# A nanobody against a TlpA family reductase

Let us begin with the surface that the binder came to cover. It belongs to a TlpA family protein disulfide reductase from a Rhodothermales bacterium. It is mostly helical, with some adjoining loops, and mixes prolines and other nonpolar residues with polar and charged ones.

The target, possibly one domain of the full protein: MYLLRSLLLALVLIPPADRVPDFSLPDLDGRETRLSSVMGESLTLIDFWATWCGPCVKSIPSLVAISDSLSDQGVRVVGVNVDSPRNLSKVAPYARSLGVDYPILLDTNSEVMADLNVQAMPTLLVIDAKRNIVYVHEGFRPGDEDVVRREIEELLKDH

The starting binder, a nanobody: EVQLVESGGGLVQPGGSLRLSCAASGVTSSDYVQGWFRQAPGKGREFVATHLFLGGSSRTNYADSVKGRFTISRDNAGNSVYLQMNSLRAEDTAVYYCLFVDLLLDGGGTVTDYWGQGTQVTVSS

Predicted starting complex, target first:
């Protein structure tokens, strides 16, 4: 009885996570890939998306542009795709059709999405080199491409 | 409903050229991906070339294996897309598929893709 009460109190006192663990997911070729192996030296933009999500697909060209223009400043983009296993054959063709040249990792059971408490689609998590979350952008609306770029450029000044 | 009909496949000598056409009907979207994939015998479906039209902007993407040899184009209305294939090689032998992906959704809707039935391209001496 006393030990169970202590365990419950410890669970209540655990703060919300504000740091992304070094998770491992398969890439589009089925190779297990650690987040740390695809991270940027300064910032990593983690994009949660699915092929069935229109706003997700519409946001991807802006992420490609950021990847192309800011990679020399230590910025990397990583896609985390949450399509079900039934849709896996679609993921690579869609990414290629959108011009994606950054890694796509497959979270087919949505476990990483759930562990990070990602509840909106799309969600962009921006992490620093220590995997601290420094910016979150939920959804995608016209004009958001400029908002996101400006935020990334401001965050780069701090490193 | 979107329907896609490919034409222009055939047998050609190495170094030769072919022009593929894809006629689309039922297209009403202003946001879409349109282009070409291919599948060689015993292999998976491979990206070849696409146009992306989104928010009034356009972008063209090519697979590295075809860049400089293949050119994707379309008519002014966007109802037909073409693939000009030059300097053809044996490894270009495949069934070529037309793709259309409708990106204009009802806010929370599902992205819909459409595929043609394919046209055979054979590069052989």
């Amino acid at each position: 009885m006393y030990l169970l009460r202590s365990l419950l109190l410890a669970l209540v006192l655990i703060p919300p996570a504000d740091r992304v663990p070094d998770f491992s997911l398969p890439d589009l070729d089925g190779r297990e890939t650690r987040l740390s192996s695809v991270m940027g030296e300064s910032l990593t933009l983690i994009d949660f998306w699915a092929t069935w999500c229109g706003p997700c697909v519409k946001s991807i060209p802006s992420l490609v542009a950021i990847s192309d223009s800011l990679s020399d400043q230590g910025v990397r983009v990583v896609g985390v795709n949450v399509d079900s296993p039934r849709n896996l054959s679609k993921v690579a063709p869609y990414a290629r059709s959108l011009g994606v040249d950054y890694p796509i990792l497959l979270d087919t059971n949505s476990e990483v999405m759930a562990d990070l408490n990602v509840q909106a689609m799309p969600t962009l998590l921006v992490i620093d080199a220590k995997r601290n979350i420094v910016y979150v952008h939920e959804g995608f609306r016209p004009g958001d491409e400029d908002v996101v770029r400006r935020e990334i450029e401001e965050l780069l000044k701090d490193h | 409903e979107v329907q896609l009909v490919e034409s222009g496949g055939g047998l050609v000598q190495p170094g030769g050229s072919l022009r593929l056409s894809c006629a689309a009907s039922g297209v009403t979207s202003s946001d879409y991906v349109q282009g070409w994939f291919r599948q060689a015998p015993g292999k998976g479906r491979e990206f070849v070339a696409t146009h992306l039209f989104l928010g009034g902007s356009s972008r063209t993407n090519y697979a590295d294996s075809v860049k400089g040899r293949f050119t994707i184009s379309r008519d002014n209305a966007g109802n037909s897309v073409y693939l000009q294939m030059n300097s053809l090689r044996a490894e270009d032998t495949a069934v070529y598929y037309c793709l259309f992906v409708d990106l204009l959704l009802d806010g929370g809707g599902t992205v819909t893709d459409y595929w043609g039935q394919g046209t055979q391209v054979t590069v052989s001496s």

Every structure and binding change here was computed by a model, and none was measured. Residues are numbered sequentially along each chain, without an antibody numbering scheme. Each mutant was made from the best design so far and compared with it.

## The binder's CDR2

We began with Leu52Val in CDR2, and predicted affinity matched that of the starting design. Neither version settled into a reliable position on the target, so there were no contacts to interpret. Leucine stayed.

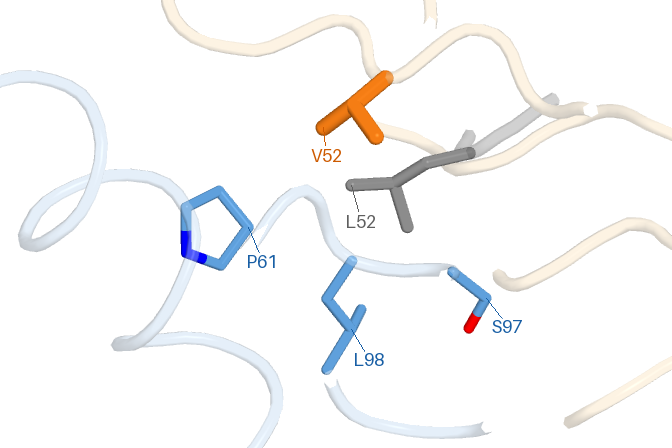
Leu52Val near the target's Pro61, Ser97 and Leu98, with the old side chain gray, the new one orange and target residues blue, as in all the close-ups. Dashes in these pictures mark polar contacts in a single prediction; the description keeps to bonds found in a majority of the models.

Next we modelled Arg59Lys, also in CDR2, and it appeared to leave binding unaffected. One positive side chain replaced another, and the binder's placement remained uncertain. Arginine was kept.

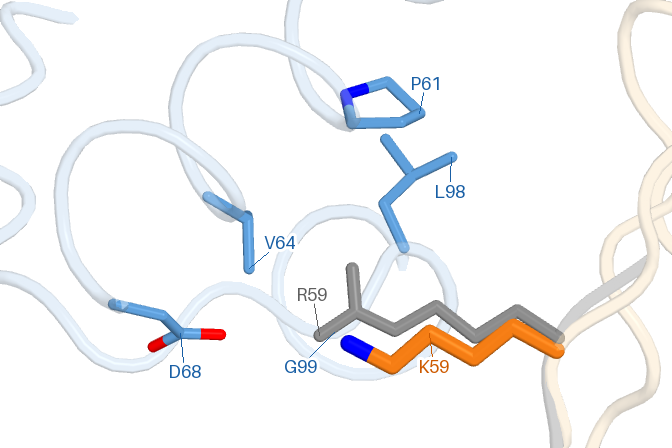
Arg59Lys with the target's Pro61, Val64, Asp68, Leu98 and Gly99.

## Around the target's Tyr94, Ser97 and Leu98

Then came Val101Arg in CDR3, and predicted binding went up. Where the valine design had no dependable pose, the binder's Arg101 lay against the target's Tyr94 and hydrogen bonded to its Ser97. Arginine can rest along an aromatic ring while donating hydrogen bonds, which may have helped fix the binder in place. This became the best design so far.

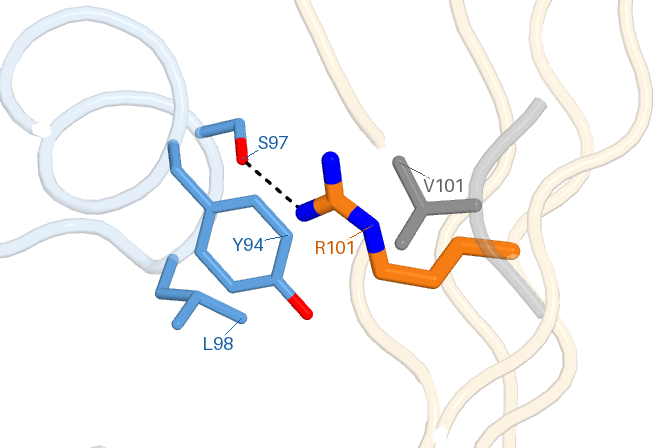
Val101Arg with the target's Tyr94, Ser97 and Leu98.

With Leu52Val now placed in the CDR2 of that design, computed binding was far stronger. Leucine had touched the target's Pro61, while valine touched both Pro61 and Leu98. The binder's Leu105 lost its contact with the target's Lys58. The shorter side chain may have let CDR2 sit more snugly on this nonpolar patch, and it was carried forward. Notice that the same mutation had made no difference earlier: its benefit apparently depended on having Arg101 in the binder.

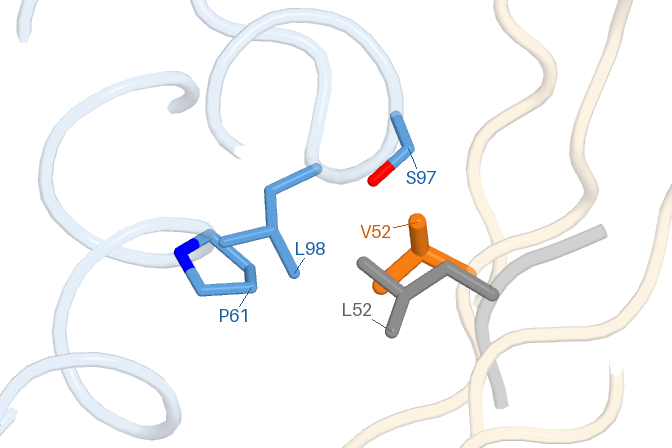
Leu52Val with the target's Pro61, Ser97 and Leu98.

The complex bearing Arg101Ile in CDR3 was predicted to be about as tight as with the best design so far. Isoleucine kept the contact with the target's Tyr94 but could not hydrogen bond to its Ser97. The binder's Phe37, Phe47 and Val52 lost contacts with the target's Ser97, Pro93 and Pro61, respectively. Meanwhile, the binder's Val111 and Asp113 reached the target's Tyr94, and Asp113 formed a salt bridge with the target's Lys90. Gains may have offset losses, and arginine stayed.

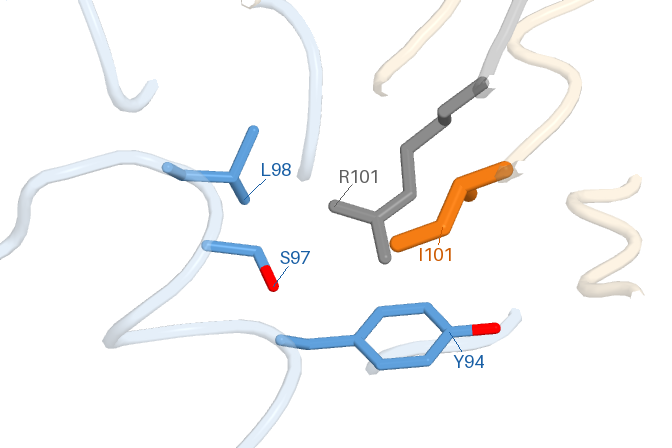
Arg101Ile with the target's Tyr94, Ser97 and Leu98.

## The target's Pro61 and the neighbouring helix

For Leu54Tyr in CDR2, predicted affinity increased. Leucine had rested on the target's Lys58 and Pro61, whereas tyrosine covered Pro61 and Ser62. Aromatic rings often sit well against proline, which may have helped.

Contacts changed elsewhere too. The binder's Arg59 gained a salt bridge to the target's Asp101 and a hydrogen bond to the backbone of its Gly99, and the backbone of the binder's Leu104 bonded to the target's Lys58. The binder's Asp31 lost a salt bridge to that lysine, and its Leu105 left the target's Gly54. Tyrosine was carried forward.

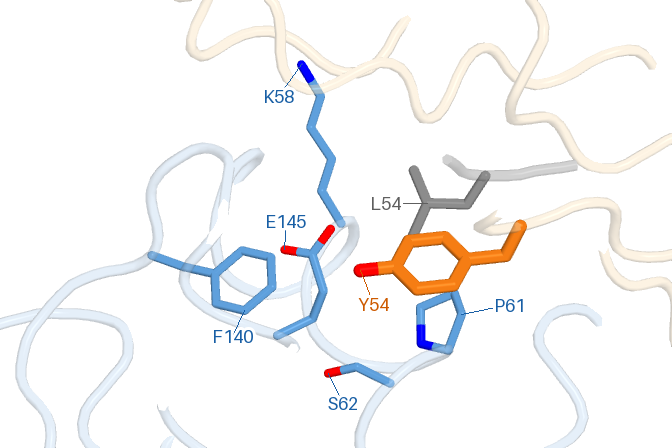
Leu54Tyr with the target's Lys58, Pro61, Ser62, Phe140 and Glu145.

We then modelled Arg101Met in CDR3, and it appeared to impair binding severely. Methionine still met the target's Tyr94, but the hydrogen bond to its Ser97 disappeared. The binder's Arg59 lost its new links, and its Phe47 left the target's Pro93, although the binder's Val33, Tyr54 and Leu105 gained contacts. Isoleucine had lacked the same hydrogen bond without a penalty in the earlier design, so the wider rearrangement may have mattered more. Arginine was retained.

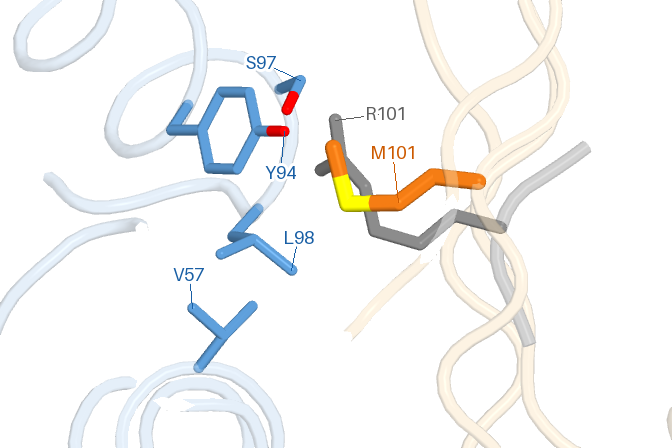
Arg101Met with the target's Val57, Tyr94, Ser97 and Leu98.

## Along the binder's CDR3

When we tried Asp106Ile in CDR3, predicted binding stayed put. Neither side chain held a lasting contact with the target, which may explain why a charge could be exchanged for a hydrocarbon. The binder's Tyr54 gained a hydrogen bond to the backbone of the target's Lys58, while the binder's Gly108 lost its backbone bond to that residue. Aspartate remained.

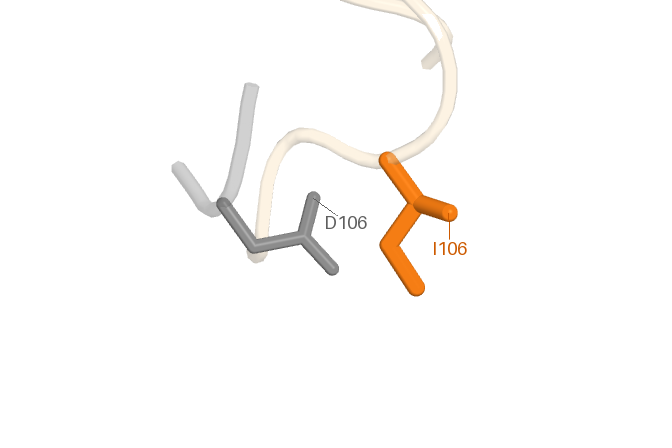
Asp106Ile, with the old binder laid onto the new pose and no target residue close enough to draw.

With Leu103Gly in CDR3, computed binding was much weaker than for the best design so far. Leucine had only grazed the target's Val57, Lys58, Pro61 and Leu98. Glycine made a backbone hydrogen bond to that lysine, but the binder's Leu104 and Leu105 lost their hold on it, and the binder's Arg59 lost its bond to the target's Gly99. We can infer that leucine helped shape the loop, a role that flexible glycine would fill poorly. Leucine was kept.

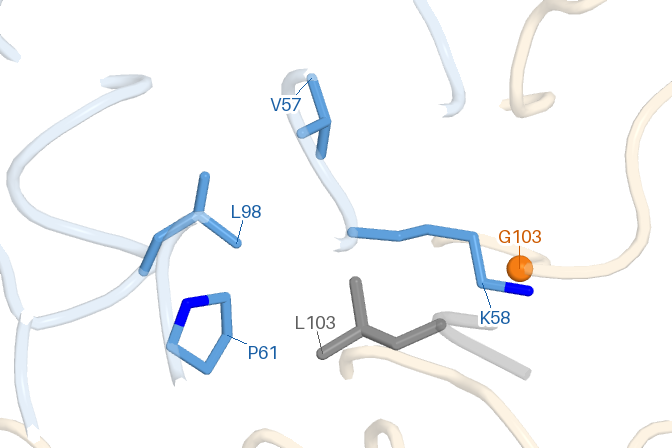
Leu103Gly with the target's Val57, Lys58, Pro61 and Leu98.

The complex bearing Thr112Val, later in CDR3, was likely no different in predicted strength. The two side chains are similar in shape, and neither engaged the target consistently, so the hydroxyl seemed dispensable for binding. Threonine stayed.

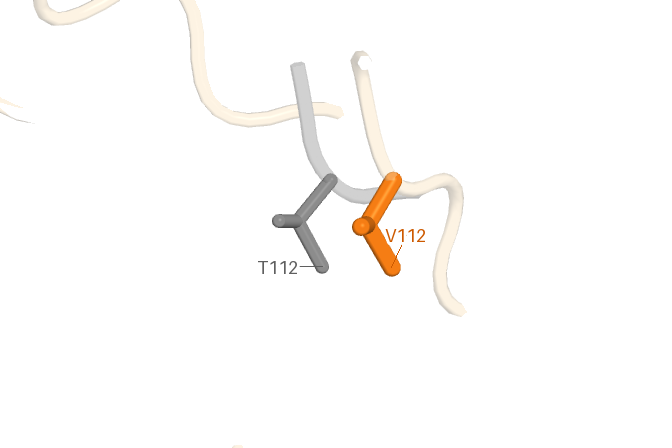
Thr112Val, with no target residue close enough to draw.

For Leu105Ile in CDR3, predicted affinity matched that of the best design so far. Both isomers lay against the target's Lys58, Phe140, Arg141 and Pro142. The rings and the hydrocarbon stretches of the charged residues offer a nonpolar surface, which apparently accepted either branching pattern. Leucine remained.

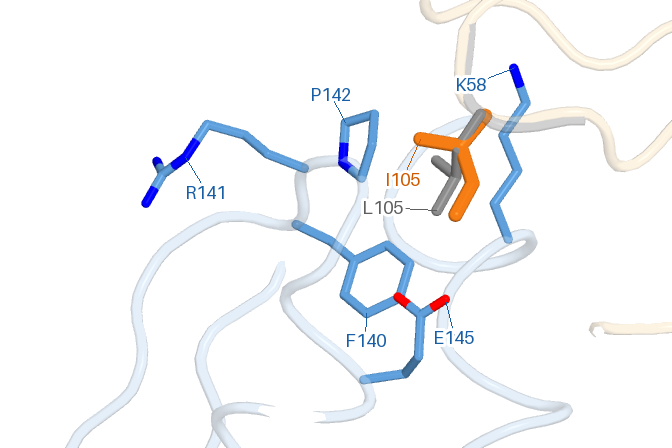
Leu105Ile with the target's Lys58, Phe140, Arg141, Pro142 and Glu145.

The next mutation modelled was Arg101Lys in CDR3, and it appeared to weaken binding sharply. Lysine hydrogen bonded to the target's Tyr94, giving up arginine's packing against that residue and its bond to the target's Ser97. The binder's Phe37, Gly108 and Val111 also lost contacts with the target's Pro93, Lys58 and Val57, respectively. Positive charge alone seemed insufficient, and since uncharged isoleucine had been tolerated earlier, shape may have counted for more. Arginine stayed.

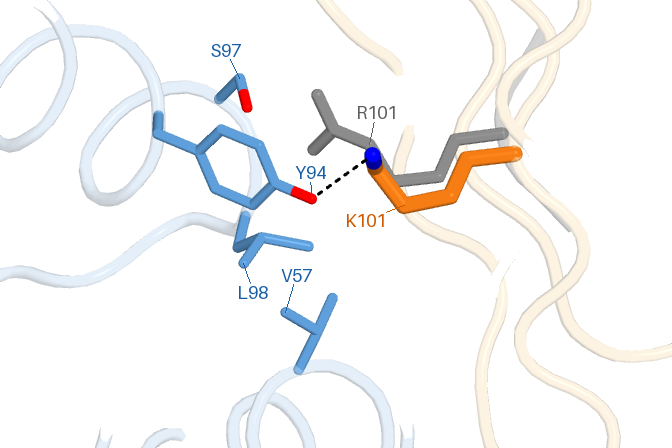
Arg101Lys with the target's Val57, Tyr94, Ser97 and Leu98.

With its CDR3 neighbour mutated, Asp102Glu, predicted binding held level. Aspartate had brushed the target's Lys58, and the longer glutamate made no persistent contact. The binder's Tyr54 gained a hydrogen bond to that lysine's backbone. Little seemed to depend on the length of this acid, and aspartate was kept.

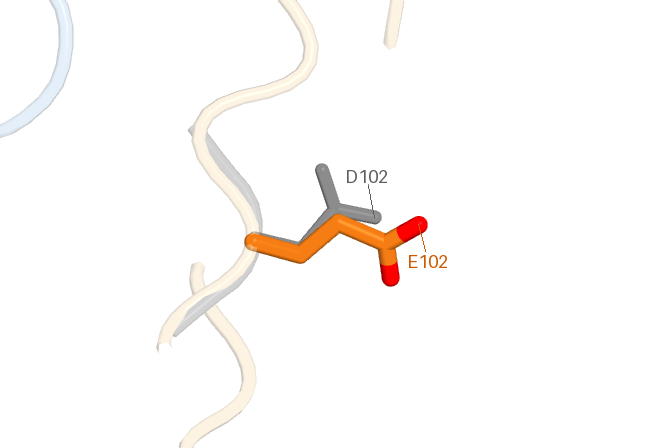
Asp102Glu, with no target residue close enough to draw.

## Where CDR2 and CDR3 face the target's Lys58 and Pro61

With Tyr54Phe in CDR2, computed binding was about the same as for the best design so far. Phenylalanine preserved the contacts with the target's Pro61 and Ser62 and added its Phe140 and Glu145. The hydroxyl therefore seemed unnecessary, and the extra contacts brought no clear gain. Tyrosine stayed.

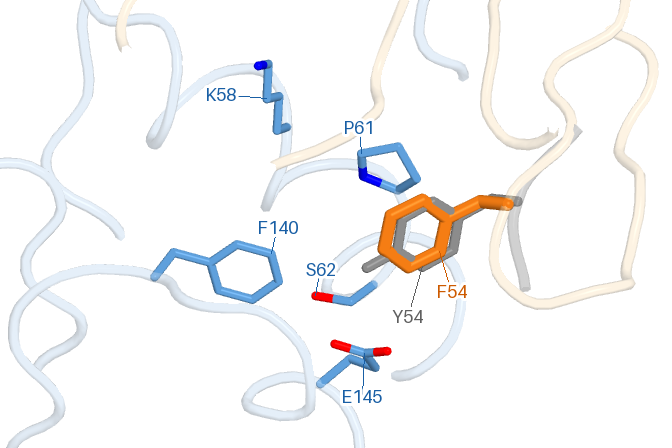
Tyr54Phe with the target's Lys58, Pro61, Ser62, Phe140 and Glu145.

The complex bearing Tyr54His, at the same CDR2 position, was predicted to be similarly tight. Histidine also covered the target's Pro61 and Ser62, and it hydrogen bonded to the target's Glu145. The binder's Leu103 settled on the target's Leu98 and its Asp106 formed a salt bridge with the target's Lys58, while the binder's Arg59 lost its bond to the target's Gly99. A smaller, more polar ring apparently served as well, but tyrosine was retained.

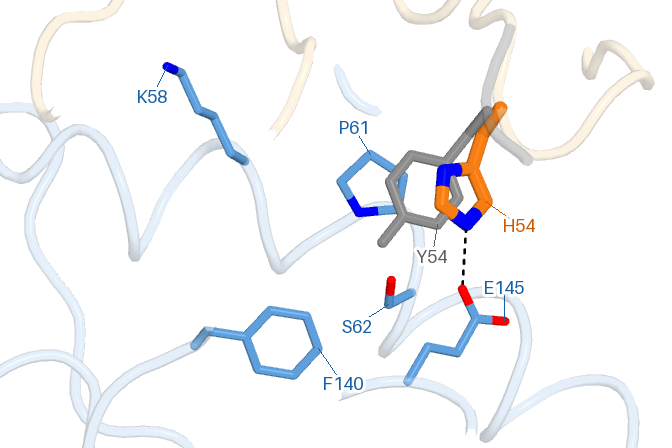
Tyr54His with the target's Lys58, Pro61, Ser62, Phe140 and Glu145.

For Leu103Val in CDR3, predicted affinity decreased steeply. Valine lightly touched the target's Gly54, Val57 and Lys58, but no longer reached its Pro61 or Leu98. The binder's Arg59 lost its links to the target's Gly99 and Asp101, and the binder's Phe37 left the target's Pro93. Together with the glycine mutant, this suggested that leucine's reach helped seat the binder, however light its own contacts were. Leucine stayed.

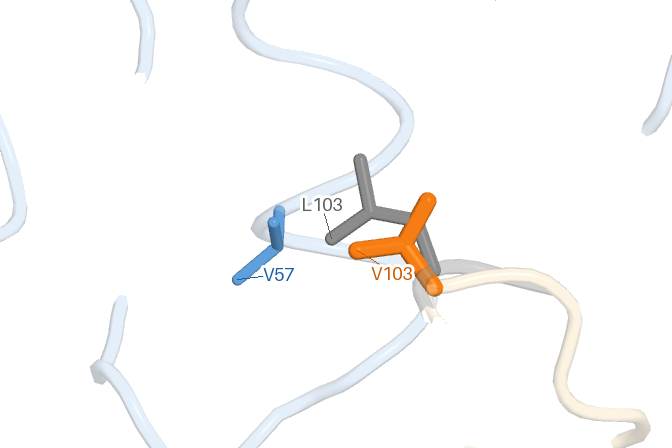
Leu103Val with the target's Val57, the old binder laid onto the new pose.

We also modelled Tyr54Arg in CDR2, and it appeared to impair binding greatly. Arginine kept the contact with the target's Pro61 and hydrogen bonded to the backbone of its Lys58, but no longer covered its Ser62. The binder's Phe37 again left the target's Pro93. Tyrosine, phenylalanine and histidine had all covered both the proline and the serine, while leucine and arginine had not, which suggests that a ring suited this spot. Tyrosine was kept.

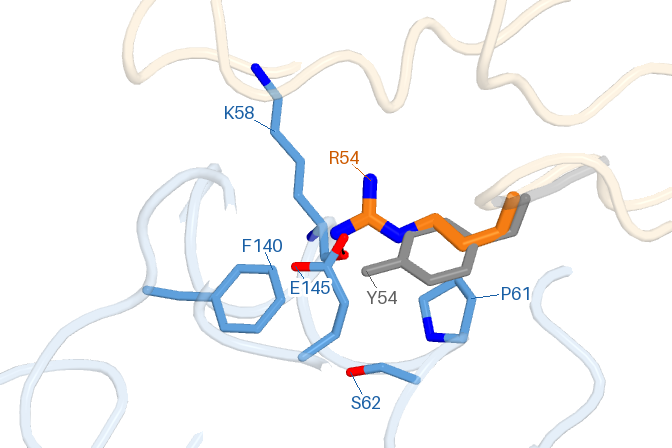
Tyr54Arg with the target's Lys58, Pro61, Ser62, Phe140 and Glu145.

## What this target wants from a binder

The best design overall combined Val101Arg, Leu52Val and Leu54Tyr. It was predicted to bind far better than the starting design, with a confidently modelled interface.

Its sequence: EVQLVESGGGLVQPGGSLRLSCAASGVTSSDYVQGWFRQAPGKGREFVATHVFYGGSSRTNYADSVKGRFTISRDNAGNSVYLQMNSLRAEDTAVYYCLFRDLLLDGGGTVTDYWGQGTQVTVSS

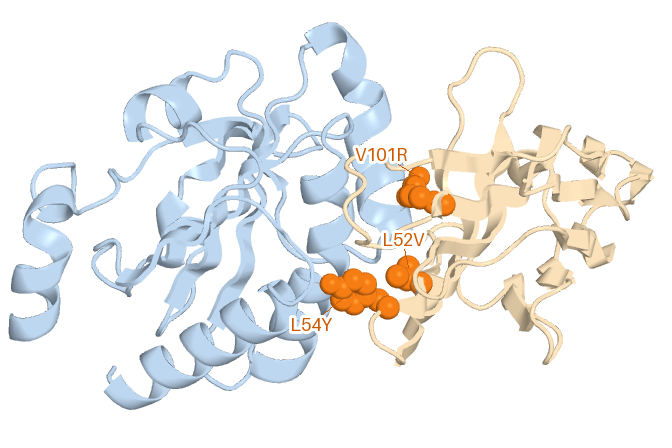
The whole final complex, with the target pale blue, the binder pale orange and the side chains that differ from the start as orange spheres.

In CDR2, the predictions favored a compact valine at 52 against the target's Pro61 and Leu98, and an aromatic ring at 54 over the target's Pro61 and Ser62. The binder's Arg59 formed salt bridges with the target's Asp68 and Asp101, though it was never varied once the pose was established. The binder's Thr50 and framework residues Phe37, Phe47 and Asn61, all untested, covered the target's stretch from Pro93 to Gly99.

In CDR3, the predictions favored arginine at 101 against the target's Tyr94 and Ser97, with isoleucine a match in an earlier design. They favored leucine at 103 and accepted either leucine or isoleucine at 105. The backbones of the binder's Leu104 and Gly108 held the target's Lys58, with the binder's Val111 alongside. Binder positions 102, 106 and 112 tolerated the mutations tried.

What the predictions argued against was shrinking the binder's Leu103, putting methionine or lysine at its position 101, or putting arginine at its position 54. Each of those mutants also lost contacts away from the mutated residue, so the favored side chains seemed to be those that kept the whole binder seated.